Antibody Fv mutations against a Methanosarcinaceae protein adenylyltransferase

Target protein adenylyltransferase: MENADRHKELFEKISLFLQKEGATKVAVFGSYARGEEKPESDIDILVEFSETKGLLTLVRIERELSELLRLKVDLLTEESISPYLIDGIKREAKVIST

Starting Fv: VH: EVQLVESGGGLVQPKGSLKLSCAASGFTFTDYHMNWVRQAPGKGLEWVARIKKAVKGGVTYYADSVKDRFTISRDDSQSMLYLQMNNLKTEDTAMYYCVRNSSSYWGQGTSVTVSS VL: DIQMTQSPASLSASVGETVTITCRASGNIHGQLAWFQQKQGKSPQLLVYNADILLDGVPSRFSGSGSGTQYSLKINSLQPEDFGSYYCQHFGDDKWTFGGGTKLEIK

Folding the sequences together gives this model.
């Protein structure tokens, strides 16, 4: 019960923040998608934006979201990921906002 | 269970080289950035180096005290983390720990002594 | 790079006392701070993350607090097993920074 409530709030914070930056789809992958996460775990996020973001803008968004959550966020877009890795990530990802 | 097991420590002369290894098990190694942290005898903790996971480009970072002498690397297929240490100095004498982000899992350490 | 100044460097206290250890950052670290306990001859153990959240299994007599540049670890009603060394860590950058440590000794 408490863990589900915490993830709900966490995912709502992530979604609201990224939507303000123009996100059109937000998903988690890695330990959070597989249920292997600990409360202190870094969080892996796959995000789609309405307009392609430059690298420096992605780094800023990632840093600011990490500061908001007080956790380390690894923010990725499909464009930022090796073609060899993206299909596996997309298969395991769990959408938290559209 | 998460395990990190360091090896490769030992006694080495100044200006020598040594390669440390860390065998990881019990978790999906490719999901994590990995770090080396050291502790000189009777002293505090000092972060040494980080290597990011492949989806973040495998980017490496180093403490100023070891930059250009130490190289961190990883082999994701073997779940191994490495630290190549070149041009060793007496101040590099320490216990070296393998540490998974987010710092909740540490190995037992491997001891490096740099002495004439 | 952020510098972490931890104080005191050493502290003597009796079982049952309450102690506070502090860390000051050279710039705002936004609560991206952890506390570790290290017992003699052992690897460090994470106690607190995000400045004020205890790891599962850590006794409730431990508490973290702070924001901005000033952070503290408080240990209420010290037990014999609490003696050892304590470190703060800023983890928000690509480079980690540890405080200098506090050795907590039995009086």
């Amino acid at each position: 019960m408490e863990n589900a409530d915490r993830h709900k709030e966490l995912f709502e914070k992530i979604s609201l923040f990224l939507q303000k930056e123009g996100a059109t789809k937000v998903a988690v992958f890695g330990s959070y998608a597989r249920g292997e996460e600990k409360p202190e775990s870094d969080i892996d996020i796959l995000v789609e934006f309405s307009e392609t973001k430059g690298l420096l803008t992605l780094v800023r968004i990632e840093r600011e979201l990490s500061e908001l959550l007080r956790l380390k966020v690894d923010l990725l877009t499909e464009e930022s990921i090796s073609p060899y890795l993206i299909d596996g990530i997309k298969r395991e990802a769990k959408v938290i906002s559209t | 269970e998460v395990q990190l097991v360091e090896s490769g420590g030992g006694l080495v002369q100044p200006k020598g080289s040594l390669k440390l290894s860390c065998a990881a098990s019990g978790f999906t190694f490719t999901d994590y950035h990995m770090n080396w942290v050291r502790q000189a005898p009777g002293k505090g903790l000092e972060w040494v180096a980080r290597i990011k996971k492949a989806v973040k480009g495998g980017v490496t970072y180093y403490a100023d005290s070891v930059k250009d002498r130490f190289t961190i690397s990883r082999d994701d297929s073997q779940s191994m983390l490495y630290l190549q240490m070149n041009n060793l100095k007496t101040e590099d004498t320490a216990m070296y720990y393998c540490v998974r982000n987010s710092s909740s899992y540490w190995g037992q350490g491997t001891s490096v002594t740099v002495s004439s | 790079d952020i510098q972490m100044t931890q104080s005191p460097a050493s502290l003597s206290a009796s079982v049952g006392e309450t102690v506070t250890i502090t860390c000051r950052a050279s710039g705002n670290i936004h609560g991206q701070l952890a506390w570790f306990q290290q017992k003699q001859g052992k690897s460090p153990q994470l106690l607190v993350y995000n400045a004020d959240i205890l790891l599962d299994g850590v006794p409730s007599r431990f508490s973290g607090s702070g924001s901005g540049t000033q952070y503290s670890l408080k240990i209420n009603s010290l037990q014999p097993e609490d003696f050892g060394s304590y470190y703060c860590q800023h983890f928000g950058d690509d480079k980690w920074t540890f405080g200098g440590g506090t050795k907590l000794e039995i009086k």

The site combined acidic residues (E40, D42, D44, E62, D74), a hydrophobic patch (L76, L85, I89) and the R70–K72 loop. Antibody residues are marked HC (heavy chain) or LC (light chain) and numbered sequentially along each chain; unmarked residues are the target's. All structures and outcomes were computed, and no affinity was measured. Each mutant was compared with the template, the best design up to that point.

LC I53N+L55G changed an isoleucine that grazed R70 and a leucine that packed on E40. With both introduced, predicted binding improved, and this became the template. LC N53 still grazed R70 and LC G55 lost steady contact, but HC T28, HC D31 and HC Y105 gained contacts with E36, G30 and K38, respectively. The Fv may have settled differently.

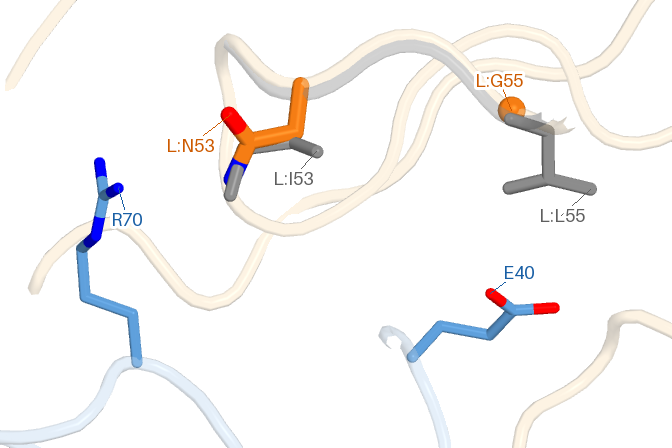
LC I53N+L55G near E40 and R70, with old side chains gray, new ones orange and target residues blue. Only one of the repeated predictions is pictured each time, with dashes for its possible hydrogen bonds; a bond that most other predictions lack is treated as absent in the text.

LC H30N replaced a histidine that packed on E67. The complex was predicted to be far looser. No reliable pose emerged; the smaller asparagine perhaps could not replace the ring's packing.

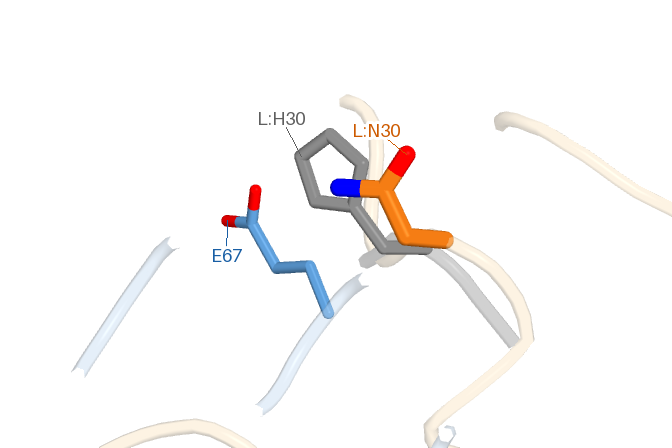
LC H30N beside E67.

LC G31F+Y49Q altered a glycine at the edge of R70 and a framework tyrosine lying against P39 and E40. With these present, the modelled hold loosened sharply. The mutant could not be placed confidently, and either added bulk or lost aromatic packing could have been responsible.

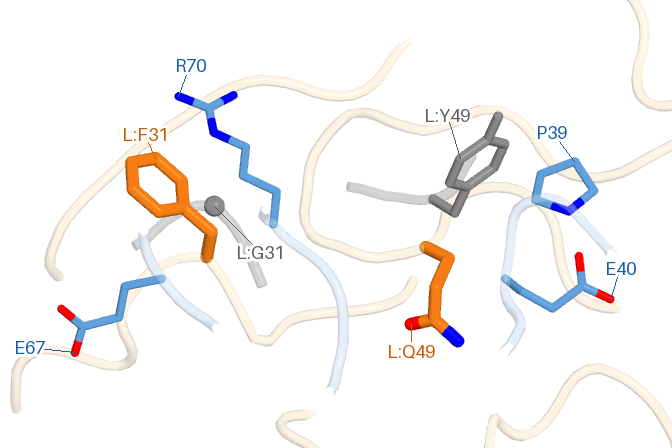
LC G31F+Y49Q with P39, E40, E67 and R70.

HC A54L + LC D52T changed an alanine that brushed L85 and an aspartate salt-bridged to R70. This mutant was expected to bind far less avidly. HC L54 packed on L85, but the salt bridge disappeared, as did the LC N50 hydrogen bond to R70 and HC D31 packing on G30. Losing the grip on R70 plausibly outweighed the new packing.

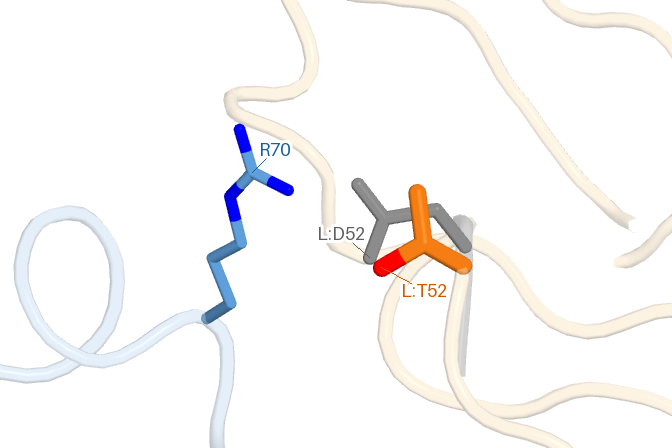
LC D52T beside R70.

LC N53S+G92M replaced an asparagine that hardly reached R70 and a glycine whose backbone hydrogen-bonded to K72. When they were introduced, predicted binding weakened greatly. No dependable pose was found. Methionine may have crowded K72, though its effect was not isolated.

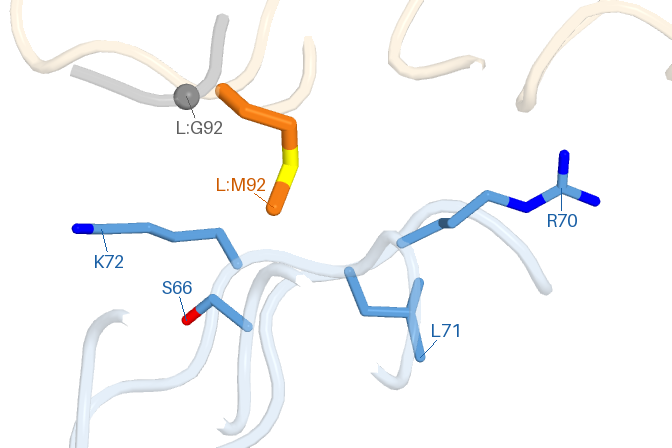
LC G92M near S66, R70, L71 and K72.

HC A54K+K56R changed the alanine near L85 and a lysine that paired with E62, packed on D74 and L76, and hydrogen-bonded to the L75 backbone. The computed complex was much looser. HC K54 packed on L85 and HC R56 paired with both E62 and D74, but the L75 bond was lost, along with HC H33 packing on D74 and LC F91 packing on L71. The larger side chains possibly displaced their neighbors.

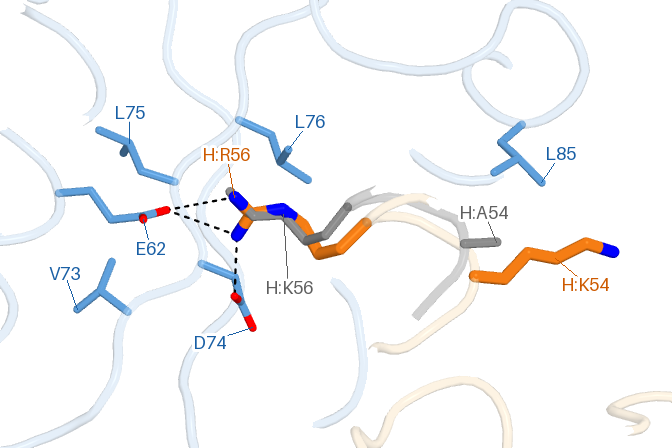
HC A54K+K56R with E62, D74, L75, L76 and L85.

HC H33R replaced a histidine that packed on and hydrogen-bonded to D74. With arginine there, the predicted hold slackened severely, leaving no convincing pose. Despite complementing D74 in charge, arginine was perhaps too long or too near K72.

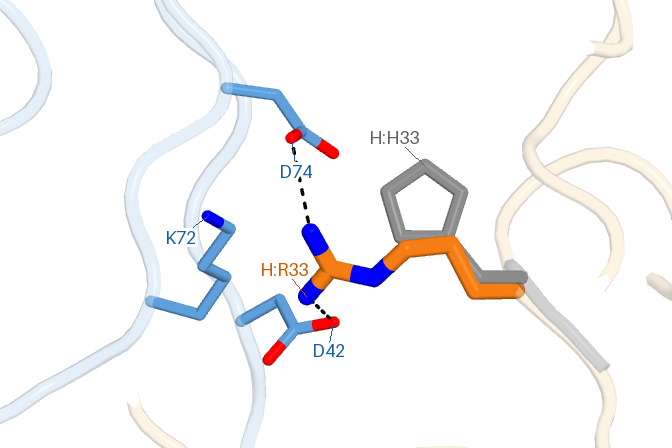
HC H33R among D42, K72 and D74.

LC G92P targeted the glycine bonded through its backbone to K72. The mutant was predicted to bind much less avidly and had no trustworthy pose. Proline restricts the backbone and lacks an amide hydrogen, either of which could have disturbed the loop.

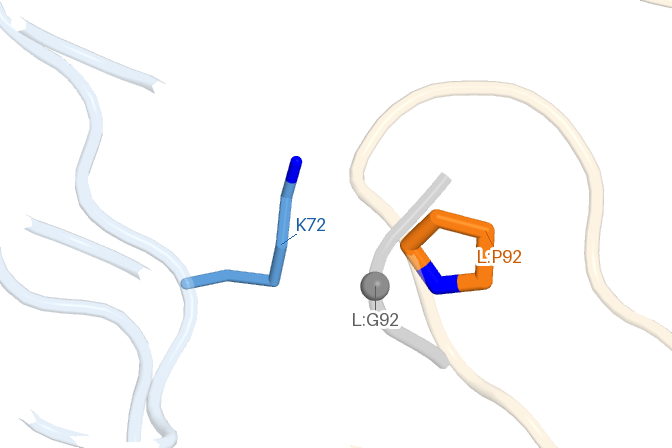
LC G92P near K72, overlaid on the template's pose.

HC K53Y + LC N53Q changed a lysine salt-bridged to D44 and D74 and the asparagine skirting R70. Modelled binding was greatly weakened, and the pose became uncertain. Removing the charge between two aspartates seemed the likelier cause.

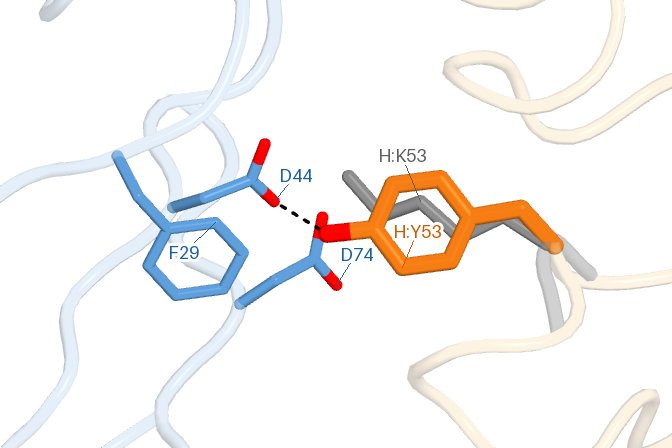
HC K53Y with F29, D44 and D74.

LC G92E returned to the glycine that bonded to K72. The complex was expected to be far looser, and no pose was reliable. Even a charge suited to K72 did not help, so all three substitutions here suggested a need for glycine's small size or flexibility.

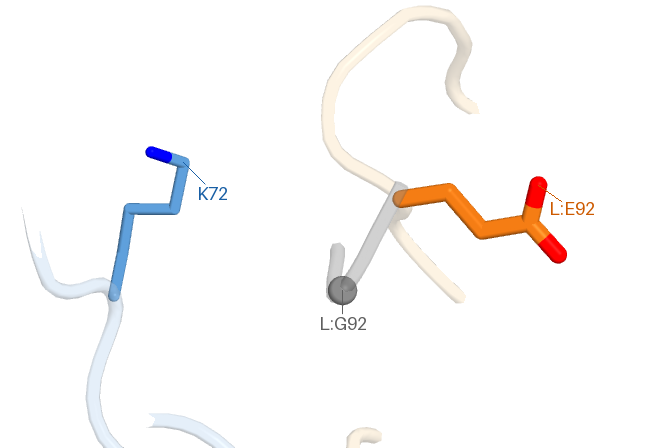
LC G92E beside K72.

LC G55M+F91W changed a glycine without steady contact and a phenylalanine packed on L71. With both present, the predicted hold tightened, and this became the template. LC M55 restored packing on E40, while LC W91 spread across R70, L71 and K72. The added surface probably outweighed losing the HC Y105 contacts with K38 and LC Q32 packing on R70. HC K52 now lay near K72.

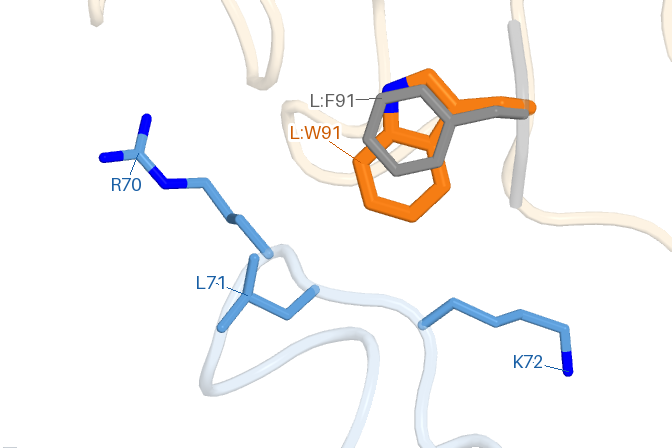
LC F91W against R70, L71 and K72.

LC N50D+D52E altered two partners of R70, one packing and hydrogen-bonding through its backbone, the other forming a salt bridge. The mutant was expected to bind far less avidly and lacked a confident pose. Exact geometry around R70 may have mattered more than extra negative charge.

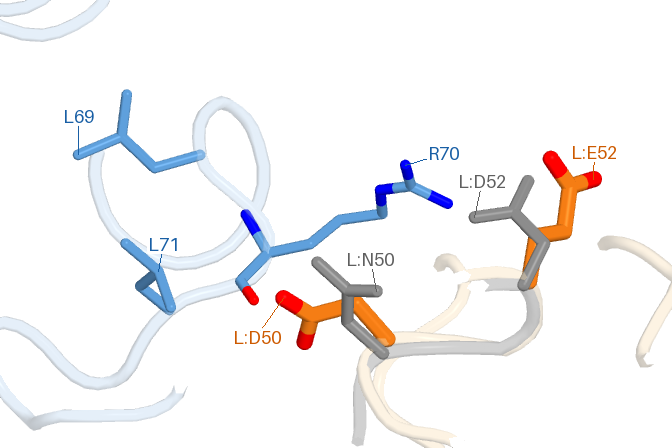
LC N50D+D52E near L69, R70 and L71, overlaid on the template's pose.

HC K52D reversed the charge of the lysine near K72. Predicted binding improved, and the mutant became the template. HC D52 made no steady contact, but HC H33 gained packing on K72, while HC K56 lost its bond to L75. Relief of repulsion between the lysines was the likely benefit.

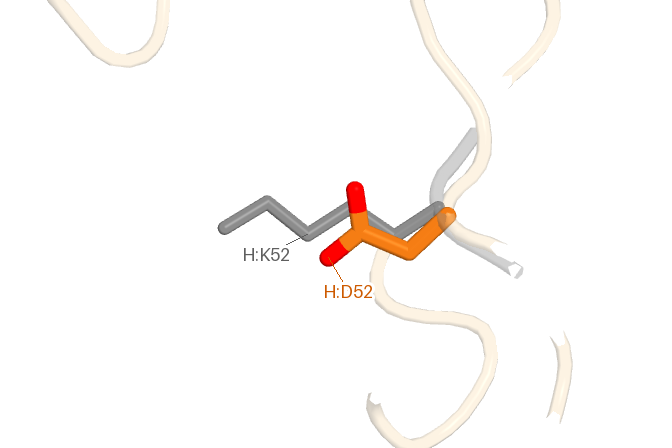
HC K52D, with no target residue close enough to draw.

HC V55G+Y105F changed a valine nestled against F29, L76, L85 and I89 and a tyrosine that skimmed K38. The modelled complex was much looser, with no settled pose. Stripping the valine from the hydrophobic patch was the more plausible cause.

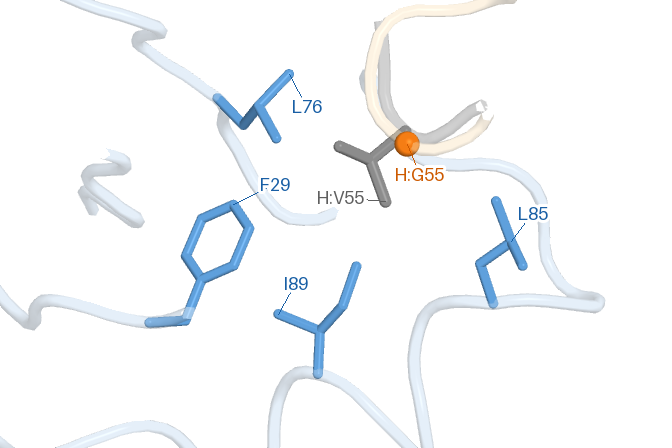
HC V55G with F29, L76, L85 and I89, overlaid on the template's pose.

HC A54E + LC D93S changed the alanine brushing L85 and an aspartate with no steady contact. The predicted hold stayed about the same, and the template was kept. HC E54 packed on L85, while LC S93 made no lasting contact.

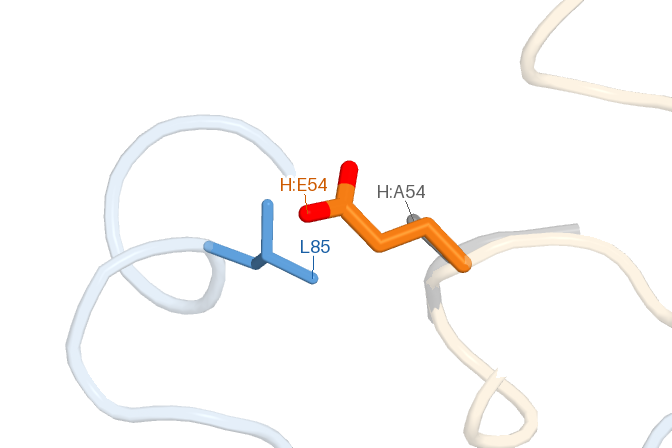
HC A54E beside L85, in the double mutant.

HC A54E alone replaced the same alanine near L85. It was expected to bind about as well as the template, which again stayed. The glutamate packed on L85, but as with leucine and lysine, that contact brought no evident gain.

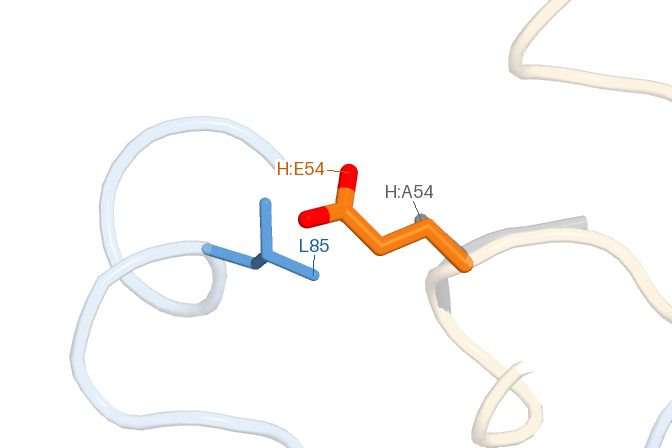
HC A54E beside L85, in the single mutant.

HC N101K+S102A replaced residues hydrogen-bonded to D42 and the E40 backbone, respectively. With both introduced, predicted binding weakened. HC K101 formed a salt bridge with E40, but both original bonds vanished, as did the HC S104 contacts with E40 and HC H33 packing on K72. The salt bridge and added contacts at D74 and R70 apparently could not replace that network.

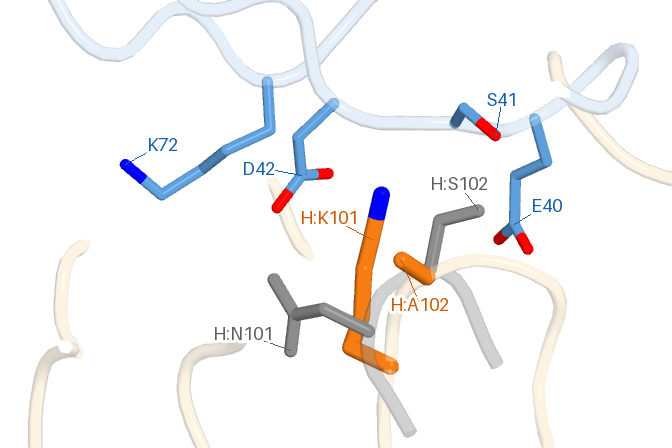
HC N101K+S102A with E40, S41, D42 and K72.

HC D31Y+K56H changed an aspartate that paired with R34, packed on G30 and sat near E36, and the lysine paired with E62 and packed on D74 and L76. The complex was predicted to be far looser and could not be posed reliably. Losing two salt bridges could explain this.

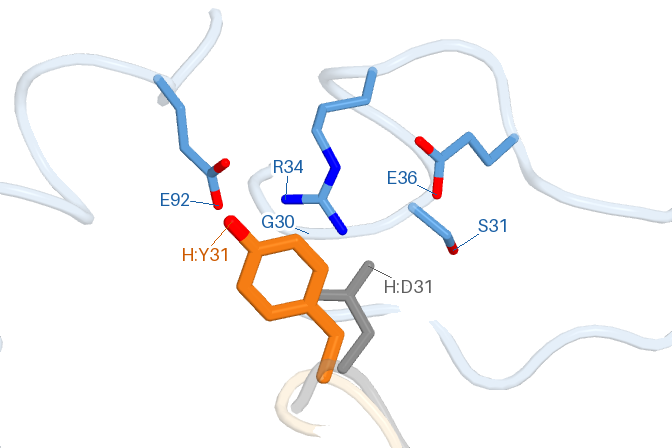
HC D31Y near G30, S31, R34, E36 and E92, overlaid on the template's pose.

The best design carried HC K52D and LC I53N+L55M+F91W. It had a confidently modelled interface and was predicted to bind far better than the starting Fv.

Final Fv: VH: EVQLVESGGGLVQPKGSLKLSCAASGFTFTDYHMNWVRQAPGKGLEWVARIDKAVKGGVTYYADSVKDRFTISRDDSQSMLYLQMNNLKTEDTAMYYCVRNSSSYWGQGTSVTVSS VL: DIQMTQSPASLSASVGETVTITCRASGNIHGQLAWFQQKQGKSPQLLVYNADNLMDGVPSRFSGSGSGTQYSLKINSLQPEDFGSYYCQHWGDDKWTFGGGTKLEIK

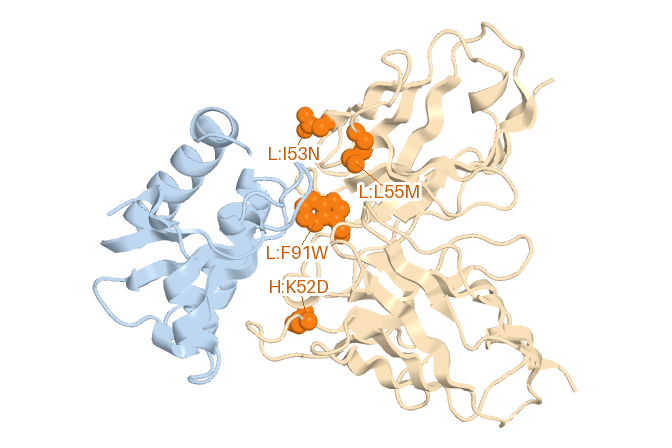
The final complex, with the target pale blue, the Fv pale orange and side chains changed from the start as orange spheres.

Overall, the predictions favored precisely placed charges: HC K53 between D44 and D74, HC K56 at E62, HC D31 at R34 and LC D52 at R70. They favored hydrophobic HC V55 on the F29/L76/L85/I89 patch, a broad aromatic at LC 91 over R70–K72, and LC Y49 and LC M55 against E40, with small polar residues at HC 101, 102 and 104 bonding to D42 and E40. Most of these preferences were inferred from contacts and paired mutations. Single mutants more directly supported keeping HC H33 on D74, LC H30 on E67 and glycine at LC 92, and choosing aspartate over lysine at HC 52. The models argued against positive charge near K72, and against trading established hydrogen bonds for a new salt bridge.